Editing a nanobody against a bacterial HTH luxR-type domain-containing protein

Target sequence: MSIQTSQNFELGFAQTYPNFTKNLVDTCDELSFQEIKICMCIKLSYSNVQIEKQLNISASTLSNMRSSIRKKMGLSRSQNLTTTILKI

Starting nanobody, numbered sequentially rather than by an antibody scheme: QVQLQESGGGLVQAGGSLRLSCAASGRTDSIYSMGWFRQAPGTEREFVAAIIWSDGSTYYADSVKGRFTISIDKAKNTVYLQMNSLKPEDTAVYYCAAVTEYRGVLIVNYWGQGTQVTVSS

All structures and effects on binding described here came from a prediction model, not from the bench.

Round 1. The edits were Y102S/L106F, both in the nanobody's CDR3. Y102 had rested against target V25, while L106 lay against target Q7, E10 and L11 and hydrogen-bonded to E10 through its backbone. The variant badly underperformed the start in silico and was dropped. S102 made no lasting contact, and F106 only leaned on E10, without the hydrogen bond. Serine was probably too short to cover the valine, and the rigid ring may have fitted poorly in leucine's place.

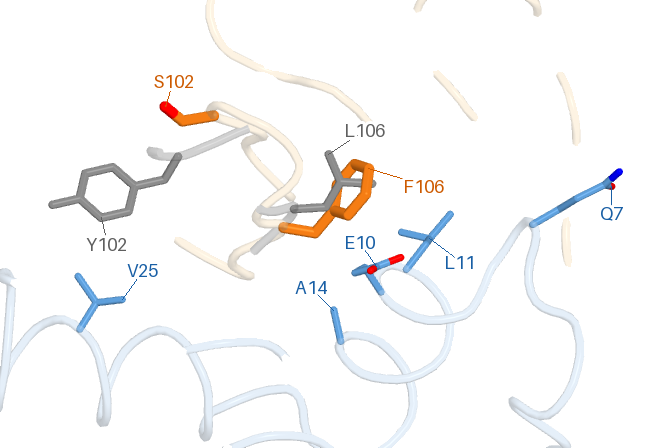
L106F and Y102S near target Q7, E10, L11 and V25, with old side chains gray, new ones orange and target residues blue. These views use one predicted model apiece and draw its polar contacts as dashes; the description keeps to bonds found in a majority of the models.

Round 2. Next came Y59N/G104Y/V105L. Y59 in CDR2 had grazed target N8 and Q15. In CDR3, G104 had skimmed target E10 and F33, and V105 sat against target E10, F33 and I36. Predicted affinity decreased sharply. The model could not place the nanobody reliably, leaving no new contacts to read. Enlarging adjacent loop residues may have crowded the F33 patch.

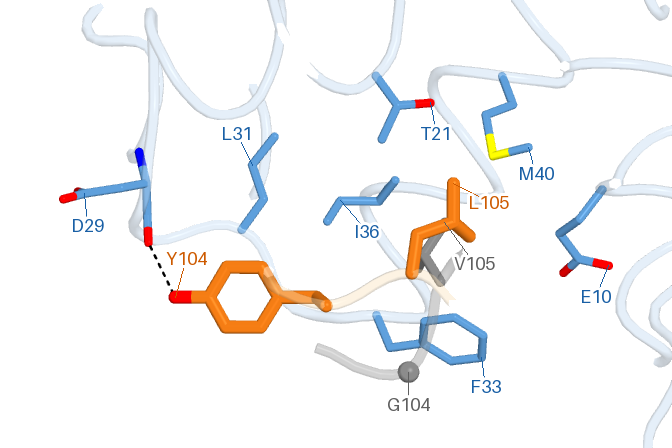
V105L and G104Y with target E10, F33 and I36.

Round 3. R103P/G104D changed that glycine along with the CDR3 arginine that hydrogen-bonded to the backbone of target D29 and L31. Predicted binding was greatly reduced, and no dependable binding mode emerged. Proline cannot donate hydrogen bonds, and an aspartate near target E10 could be repelled, so either edit might have been responsible.

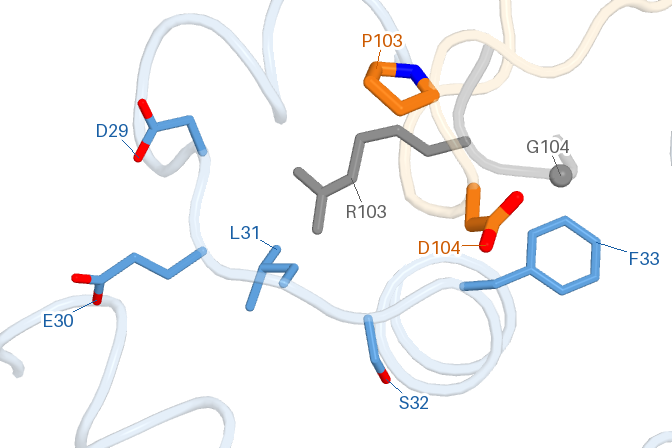
R103P and G104D beside target D29, L31 and F33.

Round 4. Y59K/R103A/L106F replaced the peripheral CDR2 tyrosine, the arginine reaching the backbone of target D29 and L31, and the leucine over target Q7, E10 and L11. This was far inferior by the score, with an uncertain placement. Alanine cannot stand in for arginine's long polar reach, and L106F had already been part of a loss in round 1.

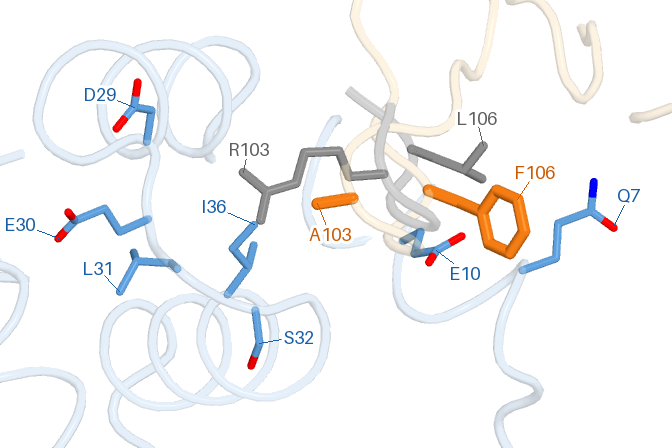
L106F and R103A with target Q7, E10, D29 and L31.

Round 5. Y102Q/V105P/L106M altered the CDR3 residues covering target V25, the F33/I36 patch and the Q7/E10/L11 stretch, respectively. The set was predicted to weaken binding severely. No trustworthy complex resulted. My guess is that proline distorted the loop right beside the backbone hydrogen bond from position 106, though the other edits could matter as much.

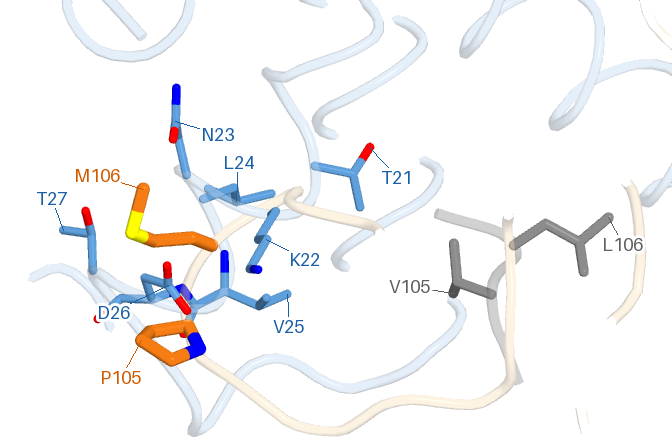
L106M and V105P, overlaid on the earlier design's pose, with target T21, K22 and V25.

Round 6. The edits were S33H/Y59F/I107T. S33 in CDR1 had just brushed target L11, Y59 was at the edge of target N8 and Q15, and I107 in CDR3 lay across target T21 and K22. Predicted affinity fell steeply. H33 settled against L11 and F59 still grazed Q15, while T107 kept T21 but gave up K22, which the nanobody's Y102 now touched. A polar group at 107 may have been costly to bury, but the contacts do not explain so large a drop.

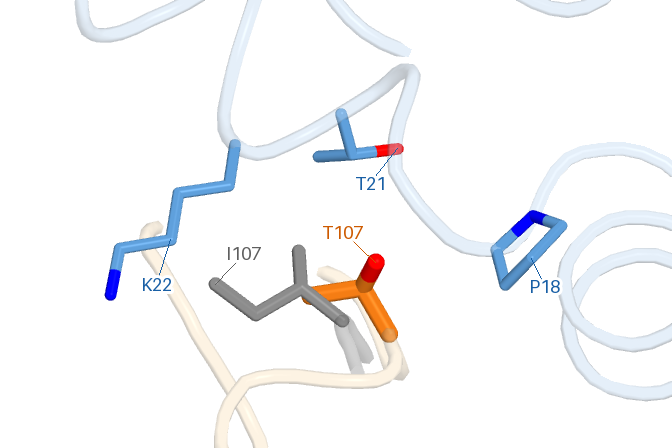
I107T next to target P18, T21 and K22.

Round 7. S33T/L106I added a methyl group to the serine near target L11 and moved the branch point of the leucine lying on target Q7, E10 and L11. Despite the conservative chemistry, it underperformed heavily in silico, and the model found no convincing arrangement. Both new residues branch next to the backbone, which may have been awkward in the space around L11.

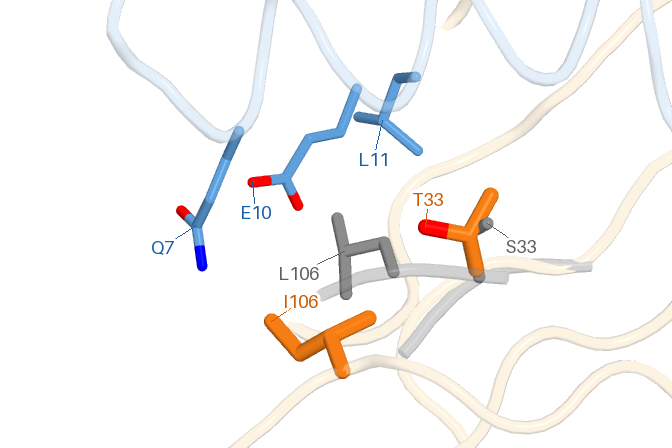
L106I and S33T, superimposed on the earlier pose, with target Q7, E10 and L11.

Round 8. V108I/N109Y moved to the end of CDR3, where V108 touched target P18 and N109 hydrogen-bonded to target K22. Predicted binding was much reduced, with the nanobody's position left in doubt. Tyrosine probably could not reproduce the short amide's geometry toward the lysine, and isoleucine may have added unwanted bulk.

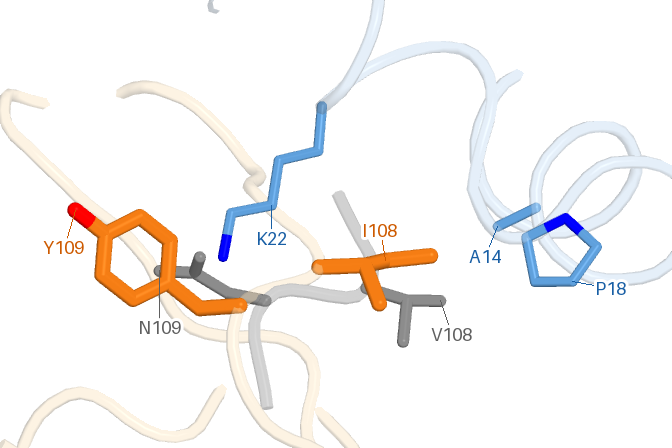
V108I and N109Y, placed on the earlier pose, with target A14, P18 and K22.

Round 9. In Y32T/R103Y/V105S, the CDR1 tyrosine being replaced had hydrogen-bonded to target Q7 and covered Q7 and L11. R103 had held the target backbone at D29 and L31, and V105 had met target E10, F33 and I36. The result was far inferior by the score and gave no credible complex. Small hydroxyl residues at 32 and 105 would likely leave nonpolar target surface uncovered.

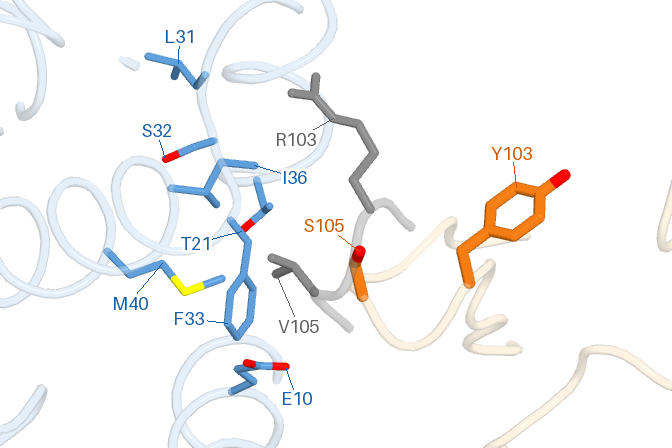
V105S and R103Y, laid over the earlier pose, with target E10, L31, F33 and I36.

Round 10. Y59F/R103P removed the hydroxyl from the tyrosine near target N8 and Q15, plus the arginine bonded to the backbone of target D29 and L31. The pair was predicted to weaken binding greatly, and the placement was again unreliable. Proline seems the likelier cause, since it also restricts the loop backbone, though neither edit was tested alone.

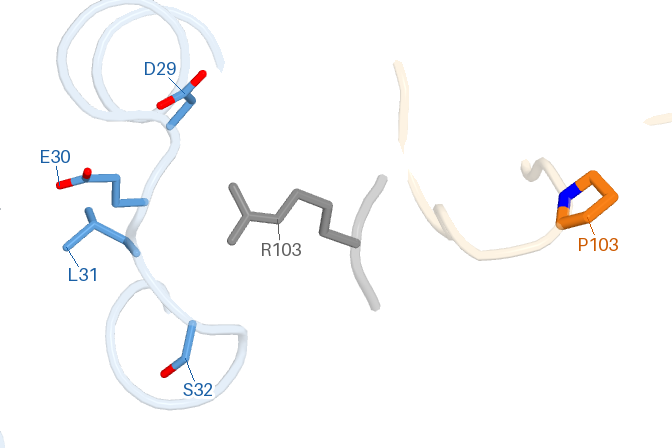
R103P, overlaid on the earlier pose, near target D29, E30 and L31.

Round 11. The edits were S33A/V99I/E101P. S33 and the CDR3 residue V99 had only glancing contact with target L11, and E101 had no consistent partner. This variant outperformed the start in silico and became the working design. I99 now rested properly against L11, A33 still brushed it, and P101 stayed clear of the target. The extra carbon at 99 plausibly filled a gap, and proline may have steadied the loop, but the credit belongs to the set.

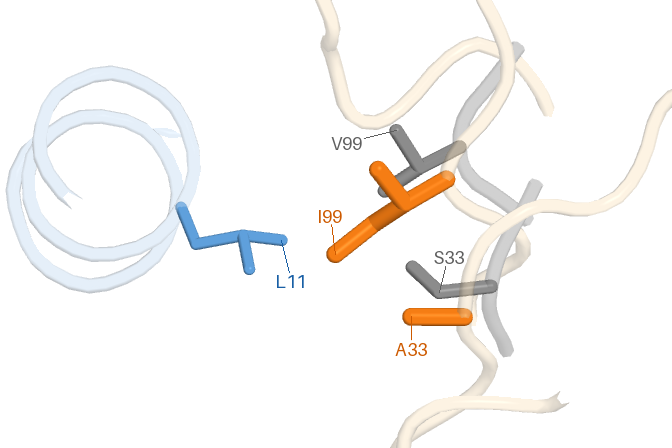
V99I and S33A around target L11.

Round 12. I52R/I99L/I107V changed the isoleucines at 52 (CDR2) and 99, both against target L11, and the one spanning target T21 and K22. Predicted affinity increased, making this the working design. R52 hydrogen-bonded to target N8, while L99 and V107 kept their predecessors' partners. The nanobody's Y59 took up contact with L11 as Y32 lost it, and Y102 touched and hydrogen-bonded to target D26. R103 traded its D29 and L31 bonds for a salt bridge to D26 and a bond to the V25 backbone. The new polar contacts may have helped, and the smaller valine may have let CDR3 resettle.

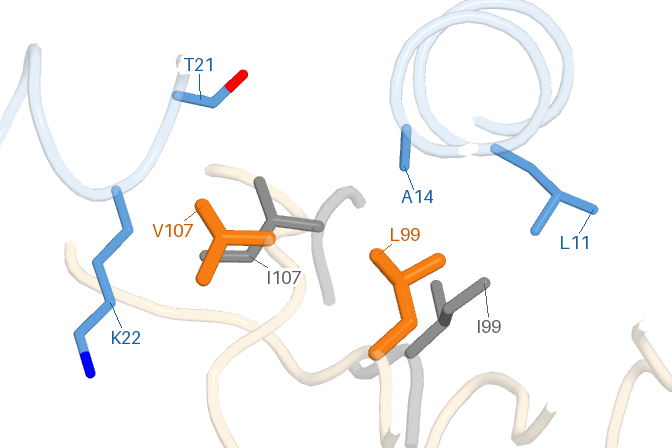
I107V and I99L with target L11, A14, T21 and K22.

Round 13. A33L/L99K/R103K altered the alanine skimming target L11, the leucine resting on it, and the arginine engaging target V25 and D26. Against the working design, predicted binding was drastically reduced, and the model settled on no clear placement. A charged lysine beside nonpolar L11 is the obvious suspect, possibly compounded by crowding from L33.

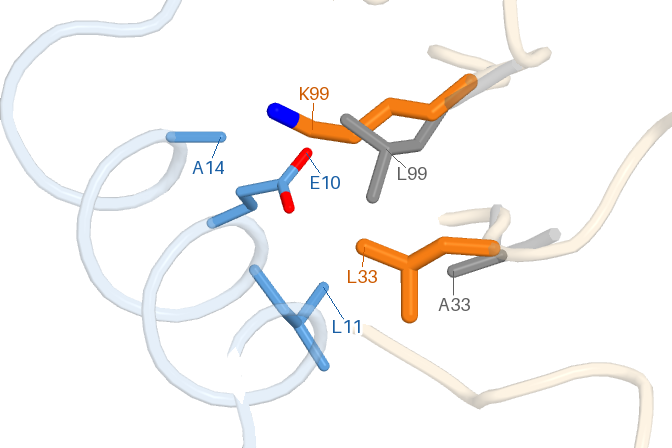
L99K and A33L, superimposed on the earlier pose, with target E10, L11 and A14.

Round 14. Next was R103Y/V107I/N109G. R103 had been bonded to target V25 and D26, V107 lay on target T21 and K22, and N109 hydrogen-bonded to K22 through both side chain and backbone. The variant was much inferior by the score. Y103 only leaned on V25, I107 kept the same neighbors, and G109 lost its hold. The nanobody's Y102 no longer rested on D26, and V105 shifted from T21 toward target M40. Losing polar anchors along CDR3 probably accounted for much of the decline.

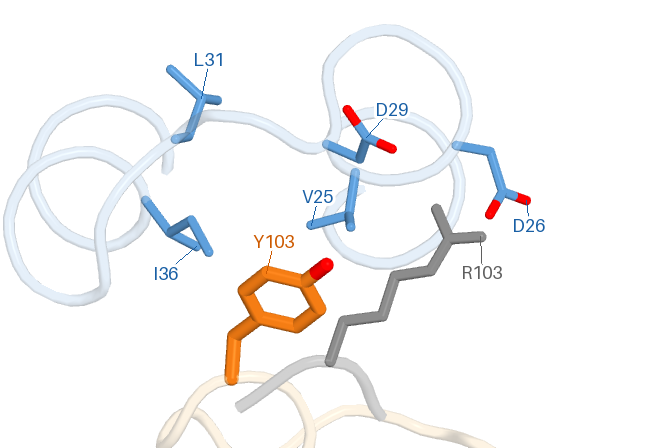
R103Y with target V25, D26, D29 and L31.

Round 15. P101I/V107I replaced a proline with no regular target partner and the valine on target T21 and K22. It underperformed the working design by a wide margin in silico. I101 stayed off the target and I107 kept T21 and K22, but the surroundings shifted. L99 lost target L11, and Y102 lost K22 and its hydrogen bond to target D26. Meanwhile Y32 bonded to target Q7, R103 reached the D29 backbone and L106 met L11. A looser loop or extra bulk at 107 could have changed how CDR3 sat.

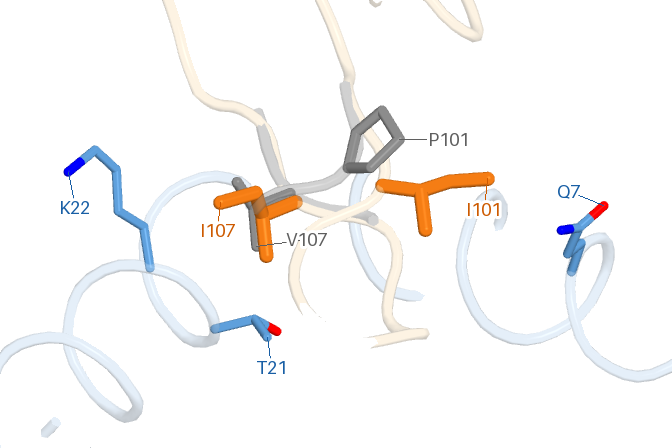
V107I and P101I near target Q7, T21 and K22.

Round 16. The edits were Y59A/Y102F/G104R. Y59 had covered target L11, Y102 lay along target K22, V25 and D26 with a hydrogen bond to D26, and G104 grazed target F33. Predicted affinity decreased substantially. A59 merely brushed target Q15, F102 kept only K22 and V25, and R104 gained nothing. R52 also lost its bond to target N8 and L106 lost its packing against Q7 and E10, although Y32 regained L11. Removing the ring at 59 and the hydroxyl at 102 may have loosened both sides of the interface.

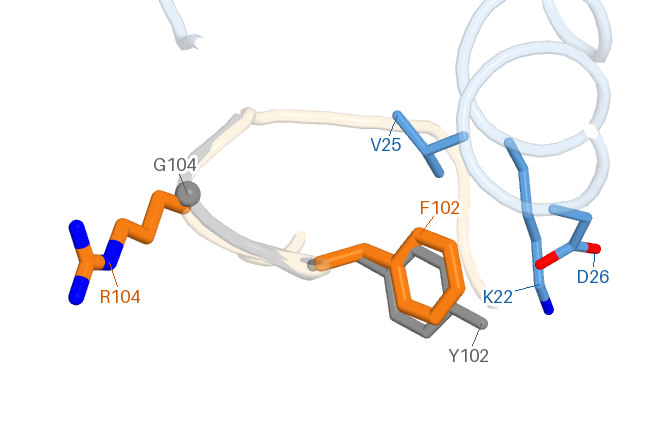
Y102F and G104R with target K22, V25 and D26.

Round 17. Y59H/V105W/N109Y changed the tyrosine on target L11, the valine among target T21, F33 and I36, and the asparagine bonded to target K22. These edits were predicted to weaken binding markedly, and no reliable complex was obtained. Tryptophan was plausibly too large for the valine's niche, and N109Y had also featured in the loss in round 8.

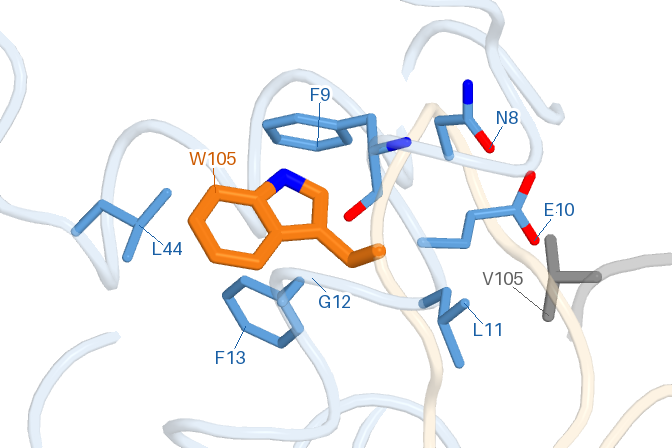
V105W, laid over the earlier pose, with target F9, E10, L11 and F13.

Round 18. L99I/V107A returned isoleucine to the position facing target L11 and trimmed the valine on target T21 and K22. Predicted binding was improved, and this became the working design. I99 held L11, which Y32 also rejoined, and A107 touched only T21. Y102 moved onto T21 and away from target D26, while R103 exchanged its bond to the V25 backbone for one to the D29 backbone. Alanine may have made room for Y102, though its effect cannot be separated from that of L99I.

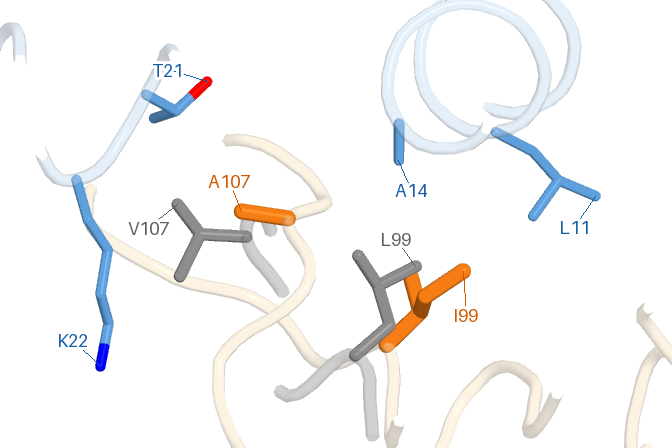
V107A and L99I with target L11, A14, T21 and K22.

Round 19. R52K/Y59F/L106T replaced the arginine bonded to target N8, the tyrosine on target L11, and the leucine against target Q7 and E10. The variant proved far inferior by the score. K52 lay against L11 instead of bonding to N8, and F59 kept L11. T106 retained the backbone bond to E10 and added a side-chain bond, but lost Q7. V105 swapped target K37 for F33, Y102 left T21, and N109 lost its backbone bond to K22. The added hydrogen bond apparently could not offset these losses.

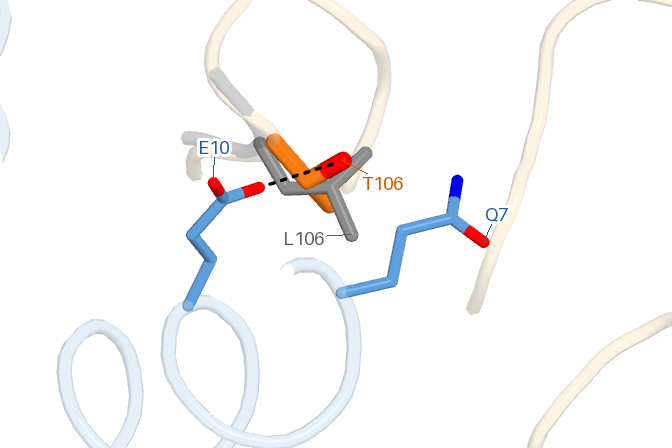
L106T beside target Q7 and E10.

The best design overall was the one from round 18, carrying S33A/I52R/V99I/E101P/I107A. It far outperformed the start in silico, and its interface was predicted with confidence.

Final nanobody: QVQLQESGGGLVQAGGSLRLSCAASGRTDSIYAMGWFRQAPGTEREFVAAIRWSDGSTYYADSVKGRFTISIDKAKNTVYLQMNSLKPEDTAVYYCAAITPYRGVLAVNYWGQGTQVTVSS

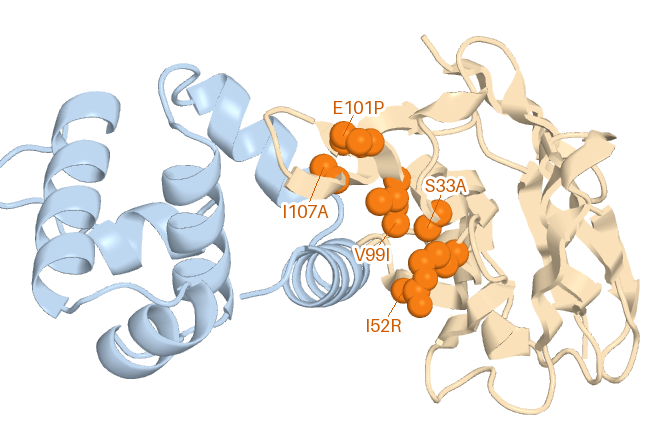
The whole final complex, with the target pale blue, the nanobody pale orange and side chains that differ from the start as orange spheres.

Every round combined edits, so the preferences at individual positions are inferences. The predictions favor nonpolar cover for target L11 from the nanobody's Y32, Y59 and an aliphatic residue at 99, with a small residue at 33 and R52 reaching target N8. Framework F37, F47 and W111, never edited, joined V108 in covering target Q15, P18 and N19.

CDR3 carried most of the remaining interface. There the predictions favor proline at 101, tyrosine at 102 over target T21, K22 and V25, and arginine at 103 reaching the target backbone at D29. They also favor glycine at 104, a compact valine at 105 by target I36, leucine at 106 on target Q7 and E10, a small nonpolar residue at 107, and asparagine at 109 bonded to target K22.

They argue against extra bulk at 104, 105 or 107, a charge at 99, and removing the polar anchors at 103 and 109. Every variant that altered any of positions 102 to 106 lost heavily in predicted binding, so that stretch looks best kept intact while the residues around it are tuned.